An exposed leucine, set among the lysines and arginine of a helix, marks the site studied on this HMA domain-containing protein from carrot (Daucus carota subsp. sativus). The binder was a 114-residue nanobody, numbered here sequentially rather than by an antibody scheme.

Target sequence: MLALYFNFVFTVLISSDSAQKIELKVNMKCQKCRTEVLKAVTKVPGVDHVSANVENEVVTIIGDVDPVLVTSKVRKAGKRAEIIGVGPARREN

Starting design: QVQLQESGGGLVQAGGSLRLSCAASGSISSIDMVGWYRQAPGKQREFVAISDEDDNILAGSVKGRFTISRDNAKNTVYLQMNSLEPEDTAVYYCNVFIDNVLYWGQGTQVTVSA

In silico complex, binder last:
Amino acid sequence: MLALYFNFVFTVLISSDSAQKIELKVNMKCQKCRTEVLKAVTKVPGVDHVSANVENEVVTIIGDVDPVLVTSKVRKAGKRAEIIGVGPARREN
Amino acid sequence: QVQLQESGGGLVQAGGSLRLSCAASGSISSIDMVGWYRQAPGKQREFVAISDEDDNILAGSVKGRFTISRDNAKNTVYLQMNSLEPEDTAVYYCNVFIDNVLYWGQGTQVTVSA
């Protein structure tokens, strides 16, 4: 936290004003399915952070990312994907 | 947690080669996916190469010129860049996906002079 906080102070002043938090519901019940989703998501410009939870089938994306574009990329990878949340990406950790 | 350190960047003439390395350290259980990305001045970060246990995927603009590889015993990812062009000038970032979390390196500058 402290080392991340030091770099984080500088980065947060730049990135947190433009970054979004996007939550997608995606049919991914297996580890290979998760990896396919991650490949699609990380090809999208502006992704800073992604987490993909197979158990609840939620992908969380943080970055200066177009929510429609990232959803489209996941769908083109053959997955059902729905946006379940979009908002400002302020990391409170 | 996990720290990534890129190296191998620098200045090279067009047509030249560079090999980038990305060493992962810290709490590493298993690496699900690795990638290389780049950001040119005034542009958003774009994907260059992605690798998992099954296949490697390269961006169309670098296919045939760049190769991604990894040494799992050393937790190190490589990007071999051949036939470099001025348009390849960018900061190059590696990332790894471990246990539902994406980790990024701090980047290494590659500059290709005409």
């Amino acid at each position: 936290m402290l080392a991340l906080y030091f770099n984080f102070v500088f980065t947060v002043l730049i990135s947190s004003d433009s970054a979004q938090k996007i939550e997608l519901k995606v049919n991914m019940k297996c580890q290979k399915c998760r990896t396919e989703v991650l490949k699609a998501v990380t090809k999208v410009p502006g992704v800073d952070h992604v987490s993909a939870n197979v158990e609840n089938e939620v992908v969380t994306i943080i970055g200066d990312v177009d929510p429609v574009l990232v959803t489209s990329k996941v769908r083109k990878a053959g997955k059902r994907a729905e946006i379940i949340g979009v908002g400002p990406a302020r990391r409170e950790n | 947690q996990v720290q990534l350190q890129e190296s191998g960047g620098g200045l090279v003439q067009a047509g030249g080669s560079l090999r980038l390395s990305c060493a992962a350290s810290g709490s590493i259980s298993s690496i699900d996916m690795v990638g290389w990305y780049r950001q040119a001045p005034g542009k958003q970060r774009e994907f260059v190469a992605i690798s998992d246990e099954d296949d490697n995927i390269l961006a169309g603009s670098v296919k045939g010129r760049f190769t991604i590889s990894r040494d799992n015993a050393k937790n190190t990812v490589y990007l071999q860049m051949n036939s470099l062009e001025p348009e390849d000038t960018a900061v190059y970032y590696c990332n790894v996906f471990i246990d539902n979390v994406l980790y990024w390196g701090q980047g290494t500058q590659v500059t290709v002079s005409a």

All structures were predicted and all shifts in binding computed from them, with nothing measured.

That leucine, L38, lay near T42 on the same target helix and V50 on an adjoining strand. The nanobody's CDR3 covered L38 and V50, its CDR2 faced the target's K32, K39 and K43, and its framework reached from T42 to D48. Each round made one change to the parent, the best design up to that point.

Round 1 tried N100S in CDR3, where the asparagine hydrogen-bonded to the target's R34. The binder was predicted to be looser than the parent. The variant could not be placed reliably, so it is only an inference that serine was too short to reach the arginine.

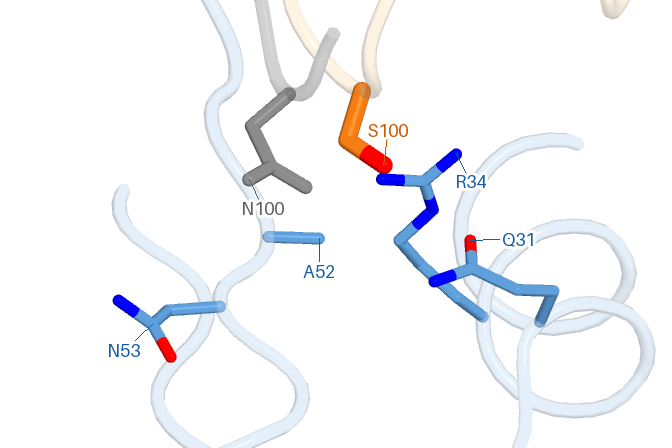
N100S laid onto the parent's pose near target Q31, R34, A52 and N53, with the old side chain gray, the new one orange and target residues blue. Here and below, any dashes link polar atoms that lie close in one sampled model; a bond that most other predictions lack is treated as absent in the text.

Round 2 made F97L in CDR3, replacing a ring that rested on the target's L38 and V50. The variant's predicted engagement with the target faded. No dependable pose emerged, but a smaller side chain may have left this hydrophobic patch underfilled.

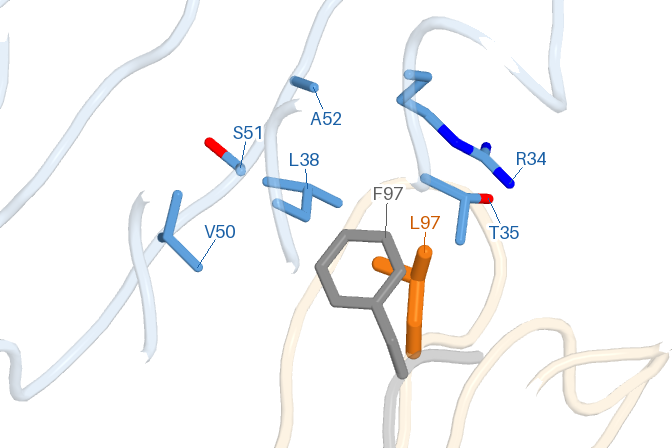
F97L with target R34, T35, L38, V50, S51 and A52.

In round 3, L102Y altered a CDR3 leucine lying against the target's V50. The change was expected to weaken binding. The tyrosine's contacts were uncertain; its longer, rigid side chain possibly fitted poorly beside the strand.

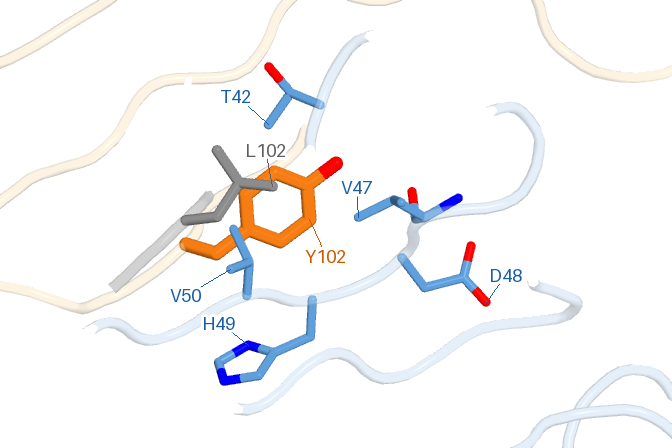
L102Y laid onto the parent's pose, with target T42, V47, D48, H49 and V50.

Round 4 applied N100V to the asparagine bonded to the target's R34. The computed consequence for complex formation was a loss. The binding geometry remained unsettled, though valine's short side chain cannot hydrogen-bond and presumably gave up that link.

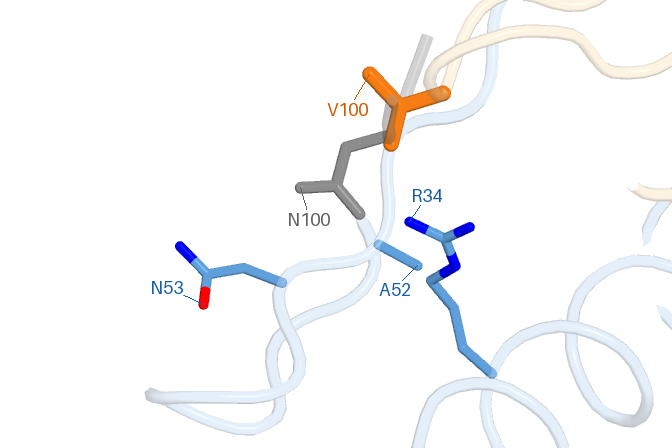
N100V with target R34, A52 and N53.

Round 5 brought D55N to CDR2, where the aspartate formed a salt bridge with the target's K39. In the model, this rendered the binder less sticky. There was no trustworthy structure to inspect, but asparagine keeps roughly the same shape, which points to the missing charge.

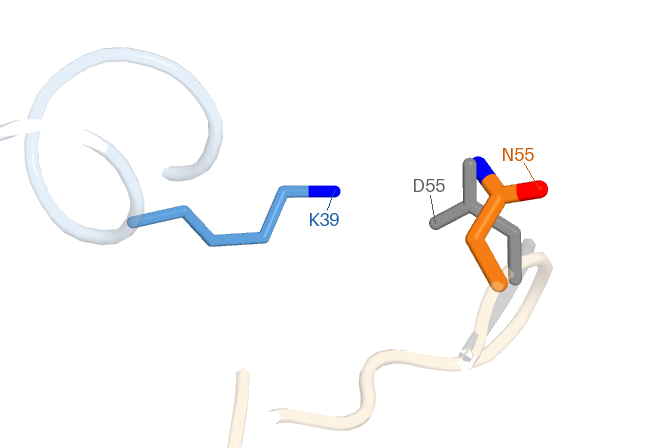
D55N with target K39.

The change in round 6 was I57W, at a CDR2 isoleucine that leaned on the target's K43. It hurt predicted binding. Where the tryptophan would sit was unclear, and its bulk may have been hard to accommodate beside the lysine.

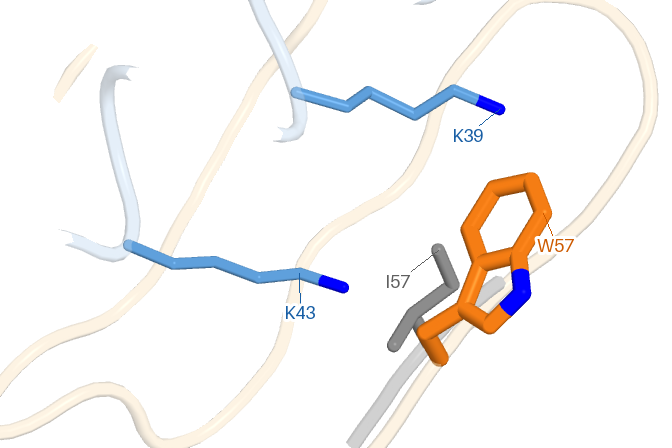
I57W with target K39 and K43.

Round 7 tested D55S, again replacing the aspartate paired with the target's K39. The modelled binder came out looser than the parent, which was still the starting design. It had no reliable pose, but a second neutral replacement faring worse suggested that the charge mattered in this parent.

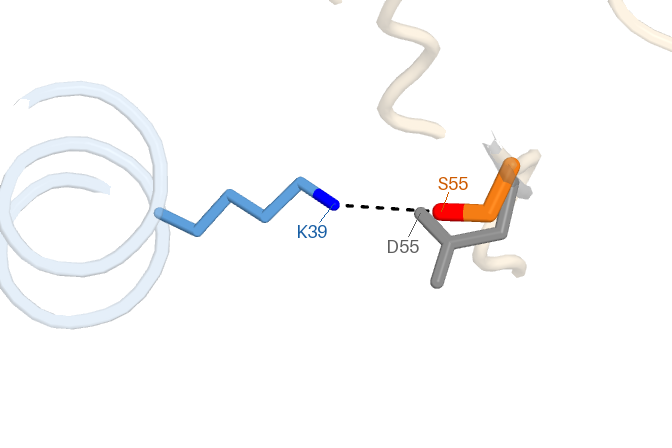
D55S with target K39.

Round 8 made I57D, exchanging the isoleucine against the target's K43 for an acid. Predicted engagement intensified greatly, and the variant became the parent. D57 formed a salt bridge with K43, probably suiting the lysine better than nonpolar contact had. Elsewhere, the binder's N100 gained a backbone-to-backbone hydrogen bond with target A52, and its L102 reached target T42. The binder's D32 traded its salt bridge with target R34 for a hydrogen bond to Q31, while its Q44 and D55 lost their links to target D64 and K39, respectively. Some of the gain may have come from this wider resettling.

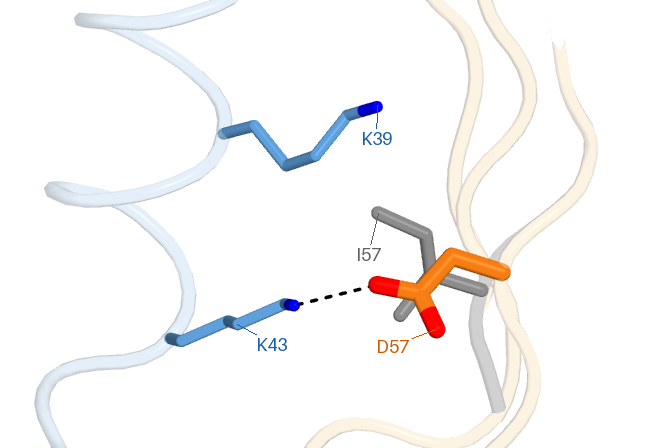
I57D with target K39 and K43.

Round 9 tried N100Y, at an asparagine that now touched the target's A52 and paired with its backbone. The change was expected to improve binding and was carried forward with I57D. Y100 kept the backbone bond, hydrogen-bonded to target R34 and lay against R34, L38, A52 and V54. Tyrosine apparently offered both broad packing and polar reach, which serine and valine could not have supplied in the earlier parent. The binder's W104 also gained a hydrogen bond to the backbone of target V47, while its D32 let go of Q31.

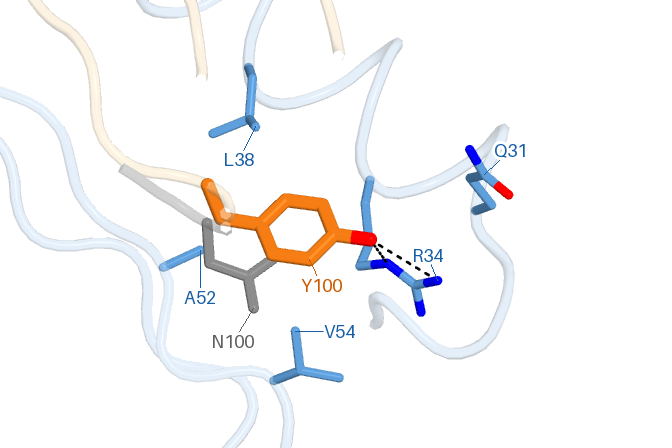
N100Y with target Q31, R34, L38, A52 and V54.

Round 10 repeated L102Y on this parent, whose leucine contacted the target's T42 and V50 and shared a backbone hydrogen bond with V50. The predicted consequence for the complex was a large loss. Y102 still touched both residues, but the backbone bond was gone. The binder's Y100 came away from target A52 and its F97 from V50, suggesting that the ring pried CDR3 off the strand. A salt bridge gained between binder R45 and target D48 did not compensate.

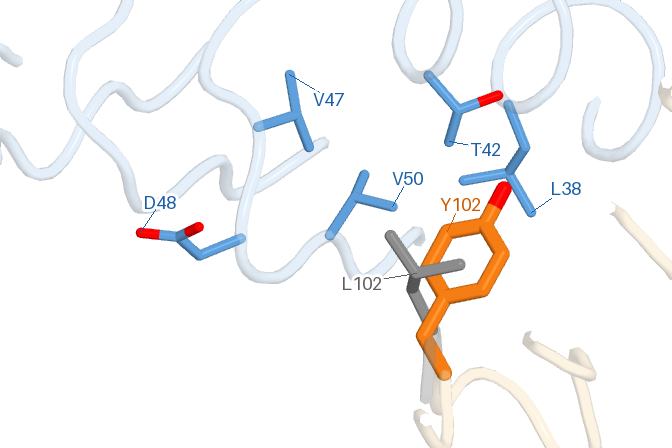
L102Y with target L38, T42, V47, D48 and V50.

In round 11, D57Y replaced the aspartate bridging to the target's K43. It left the binder far less sticky in the model. Although no convincing pose was found, the result agreed with the tryptophan and isoleucine comparisons: this position seemed to favor negative charge over bulk.

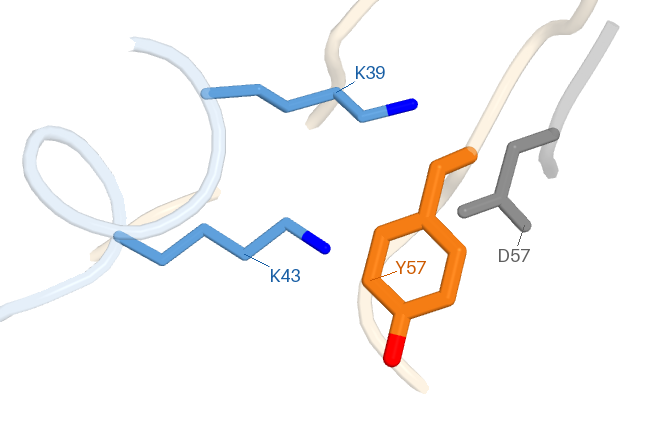
D57Y with target K39 and K43.

Round 12 concerned D54N, at a CDR2 aspartate salt-bridged to the target's K32. It made little difference to predicted binding, and the parent was retained. N54 had no consistent contact with the target, so the bridge appeared dispensable, perhaps because an ion pair exposed to water yields little net energy.

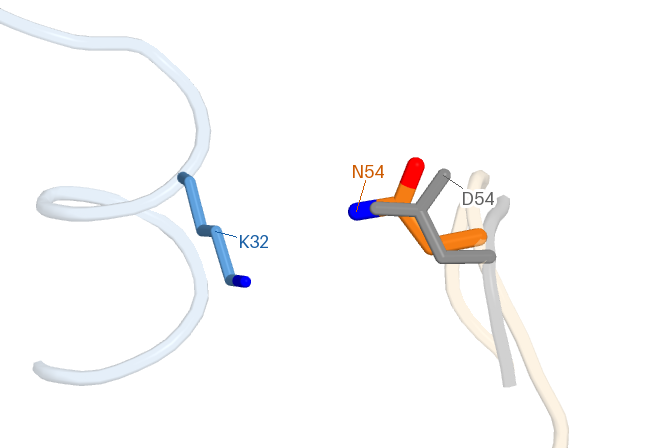
D54N with target K32.

Round 13 made F97H, where the phenylalanine now sat on the target's L38, T42 and V50. The binder was computed to be far looser than the parent. Histidine only grazed those residues, and the binder's Y100 lost its packing against target A52. A smaller, more polar ring was probably a poor cover for this largely nonpolar patch.

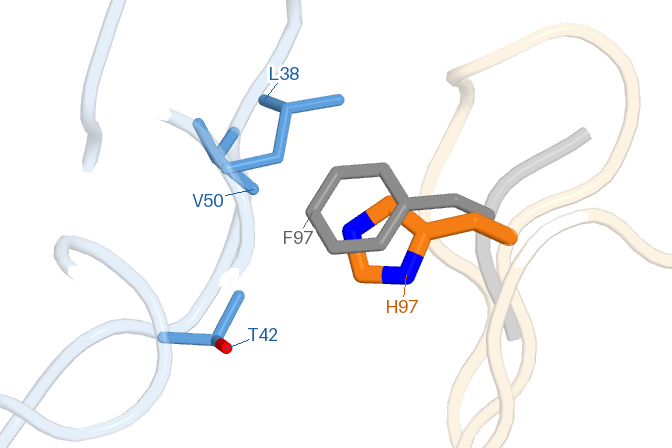
F97H with target L38, T42 and V50.

Round 14 tried F97Y, adding a hydroxyl to the same ring over target L38, T42 and V50. Modelled engagement faded. Y97 held L38 and V50 and hydrogen-bonded to the V50 backbone, but it left T42 and the pose shifted. The binder's D32 gained a salt bridge with target R34 and its M33 reached T42, whereas its Y100 lost the hydrogen bond to R34 and its hold on A52. Accommodating the hydroxyl seemingly cost more than the new contacts returned.

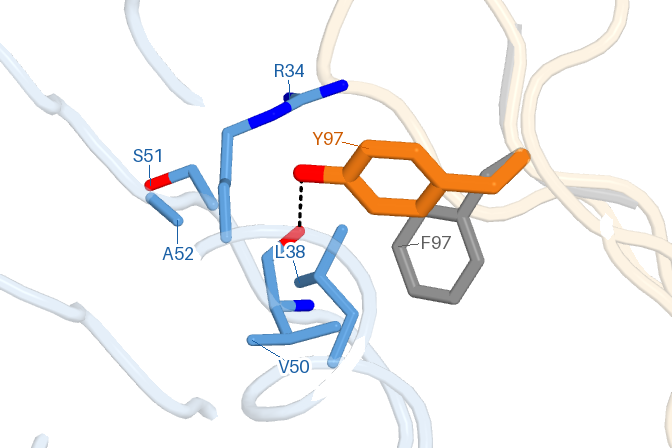
F97Y, with the parent laid onto the new pose, beside target R34, L38, V50, S51 and A52.

Round 15 revisited F97L, removing the ring that spanned target L38, T42 and V50. The change was expected to weaken binding sharply. Leucine reached only L38, consistent with an underfilled patch. The binder's M33 also slipped off L38, and its W104 lost the bond to target V47. In CDR2, D55 regained its bridge to target K39, but D54 drew near the like-charged target E36.

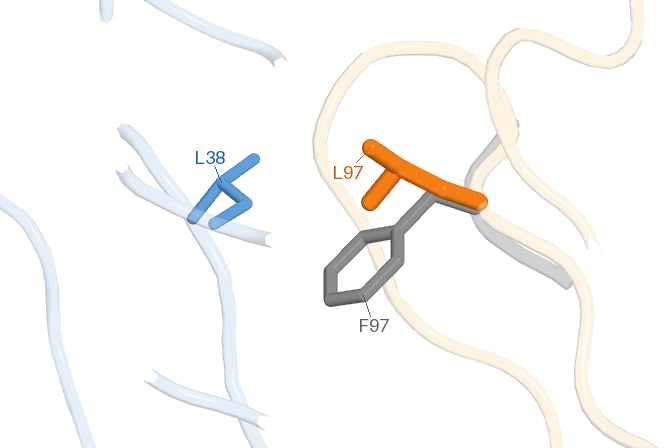
F97L, with the parent laid onto the new pose, beside target L38.

Round 16 made M33I in CDR1, where the methionine lay against the target's L38 and K39. The computed consequence for complex formation was a gain, and the change joined the parent. I33 kept those contacts and added target T35. The binder's Y37 gained a hydrogen bond to the backbone of target T42, and its D52 settled against K39. A branched, less flexible side chain may have seated the helix more snugly.

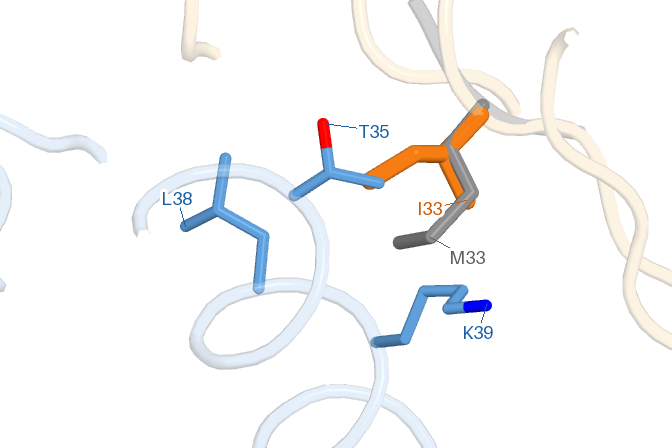
M33I, with the parent laid onto the new pose, beside target T35, L38 and K39.

Round 17 tested D52Y in CDR2. The aspartate touched the target's T35 and K39 and formed a salt bridge with K39, while sitting close to the like-charged E36. The change rendered the modelled binder less sticky. Y52 kept T35 and hydrogen-bonded to target Q31, but losing K39 probably outweighed both that bond and any relief from repulsion.

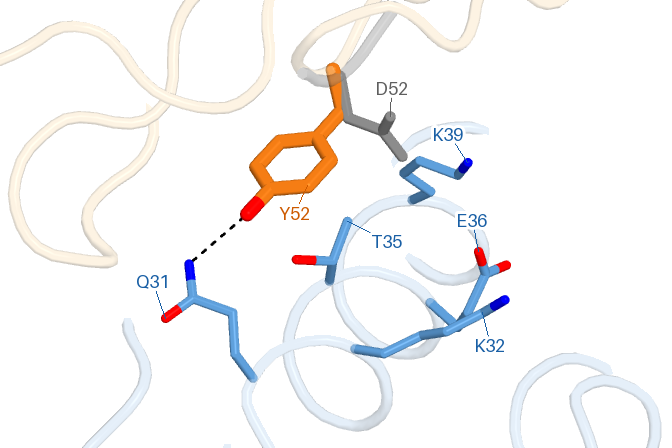
D52Y with target Q31, K32, T35, E36 and K39.

The best design overall carried M33I, I57D and N100Y. It was predicted to bind far better than the starting design, with a confidently modelled interface.

Final design: QVQLQESGGGLVQAGGSLRLSCAASGSISSIDIVGWYRQAPGKQREFVAISDEDDNDLAGSVKGRFTISRDNAKNTVYLQMNSLEPEDTAVYYCNVFIDYVLYWGQGTQVTVSA

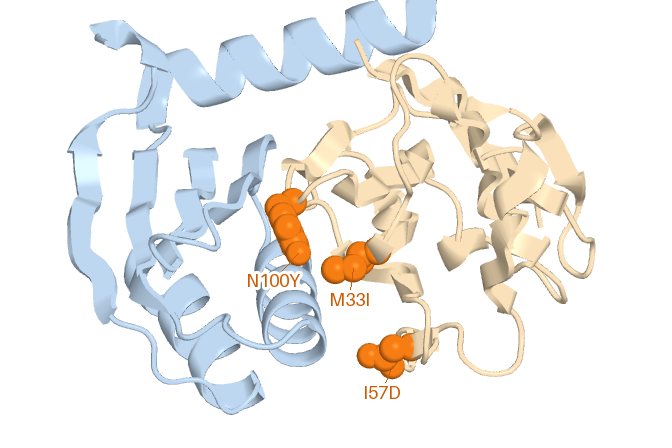
The whole final complex, with the target pale blue, the binder pale orange and the side chains changed by M33I, I57D and N100Y as orange spheres.

Against this target, the predictions favored closely fitted hydrophobic packing around L38, with acids facing the helix's lysines. Binder position 97 did best with phenylalanine over target L38, T42 and V50, and position 33 with isoleucine against the helix. Tyrosine at 100 and leucine at 102 combined side-chain packing with backbone bonds to target A52 and V50. Aspartates were preferred at binder positions 57 and 52, opposite target K43 and K39. The acid at 54 appeared optional, and the one at 55 was tested only in the starting design, where it helped. The binder's Y37, R45, F47, I50 and W104 also contacted the target but were never varied.

The predictions disfavored smaller or more polar side chains at binder position 97, serine or valine at 100, tyrosine at 102, and aromatic rings at 52 or 57. They also argued against accepting a new hydrogen bond or salt bridge at the price of CDR3's backbone pairing with the target strand.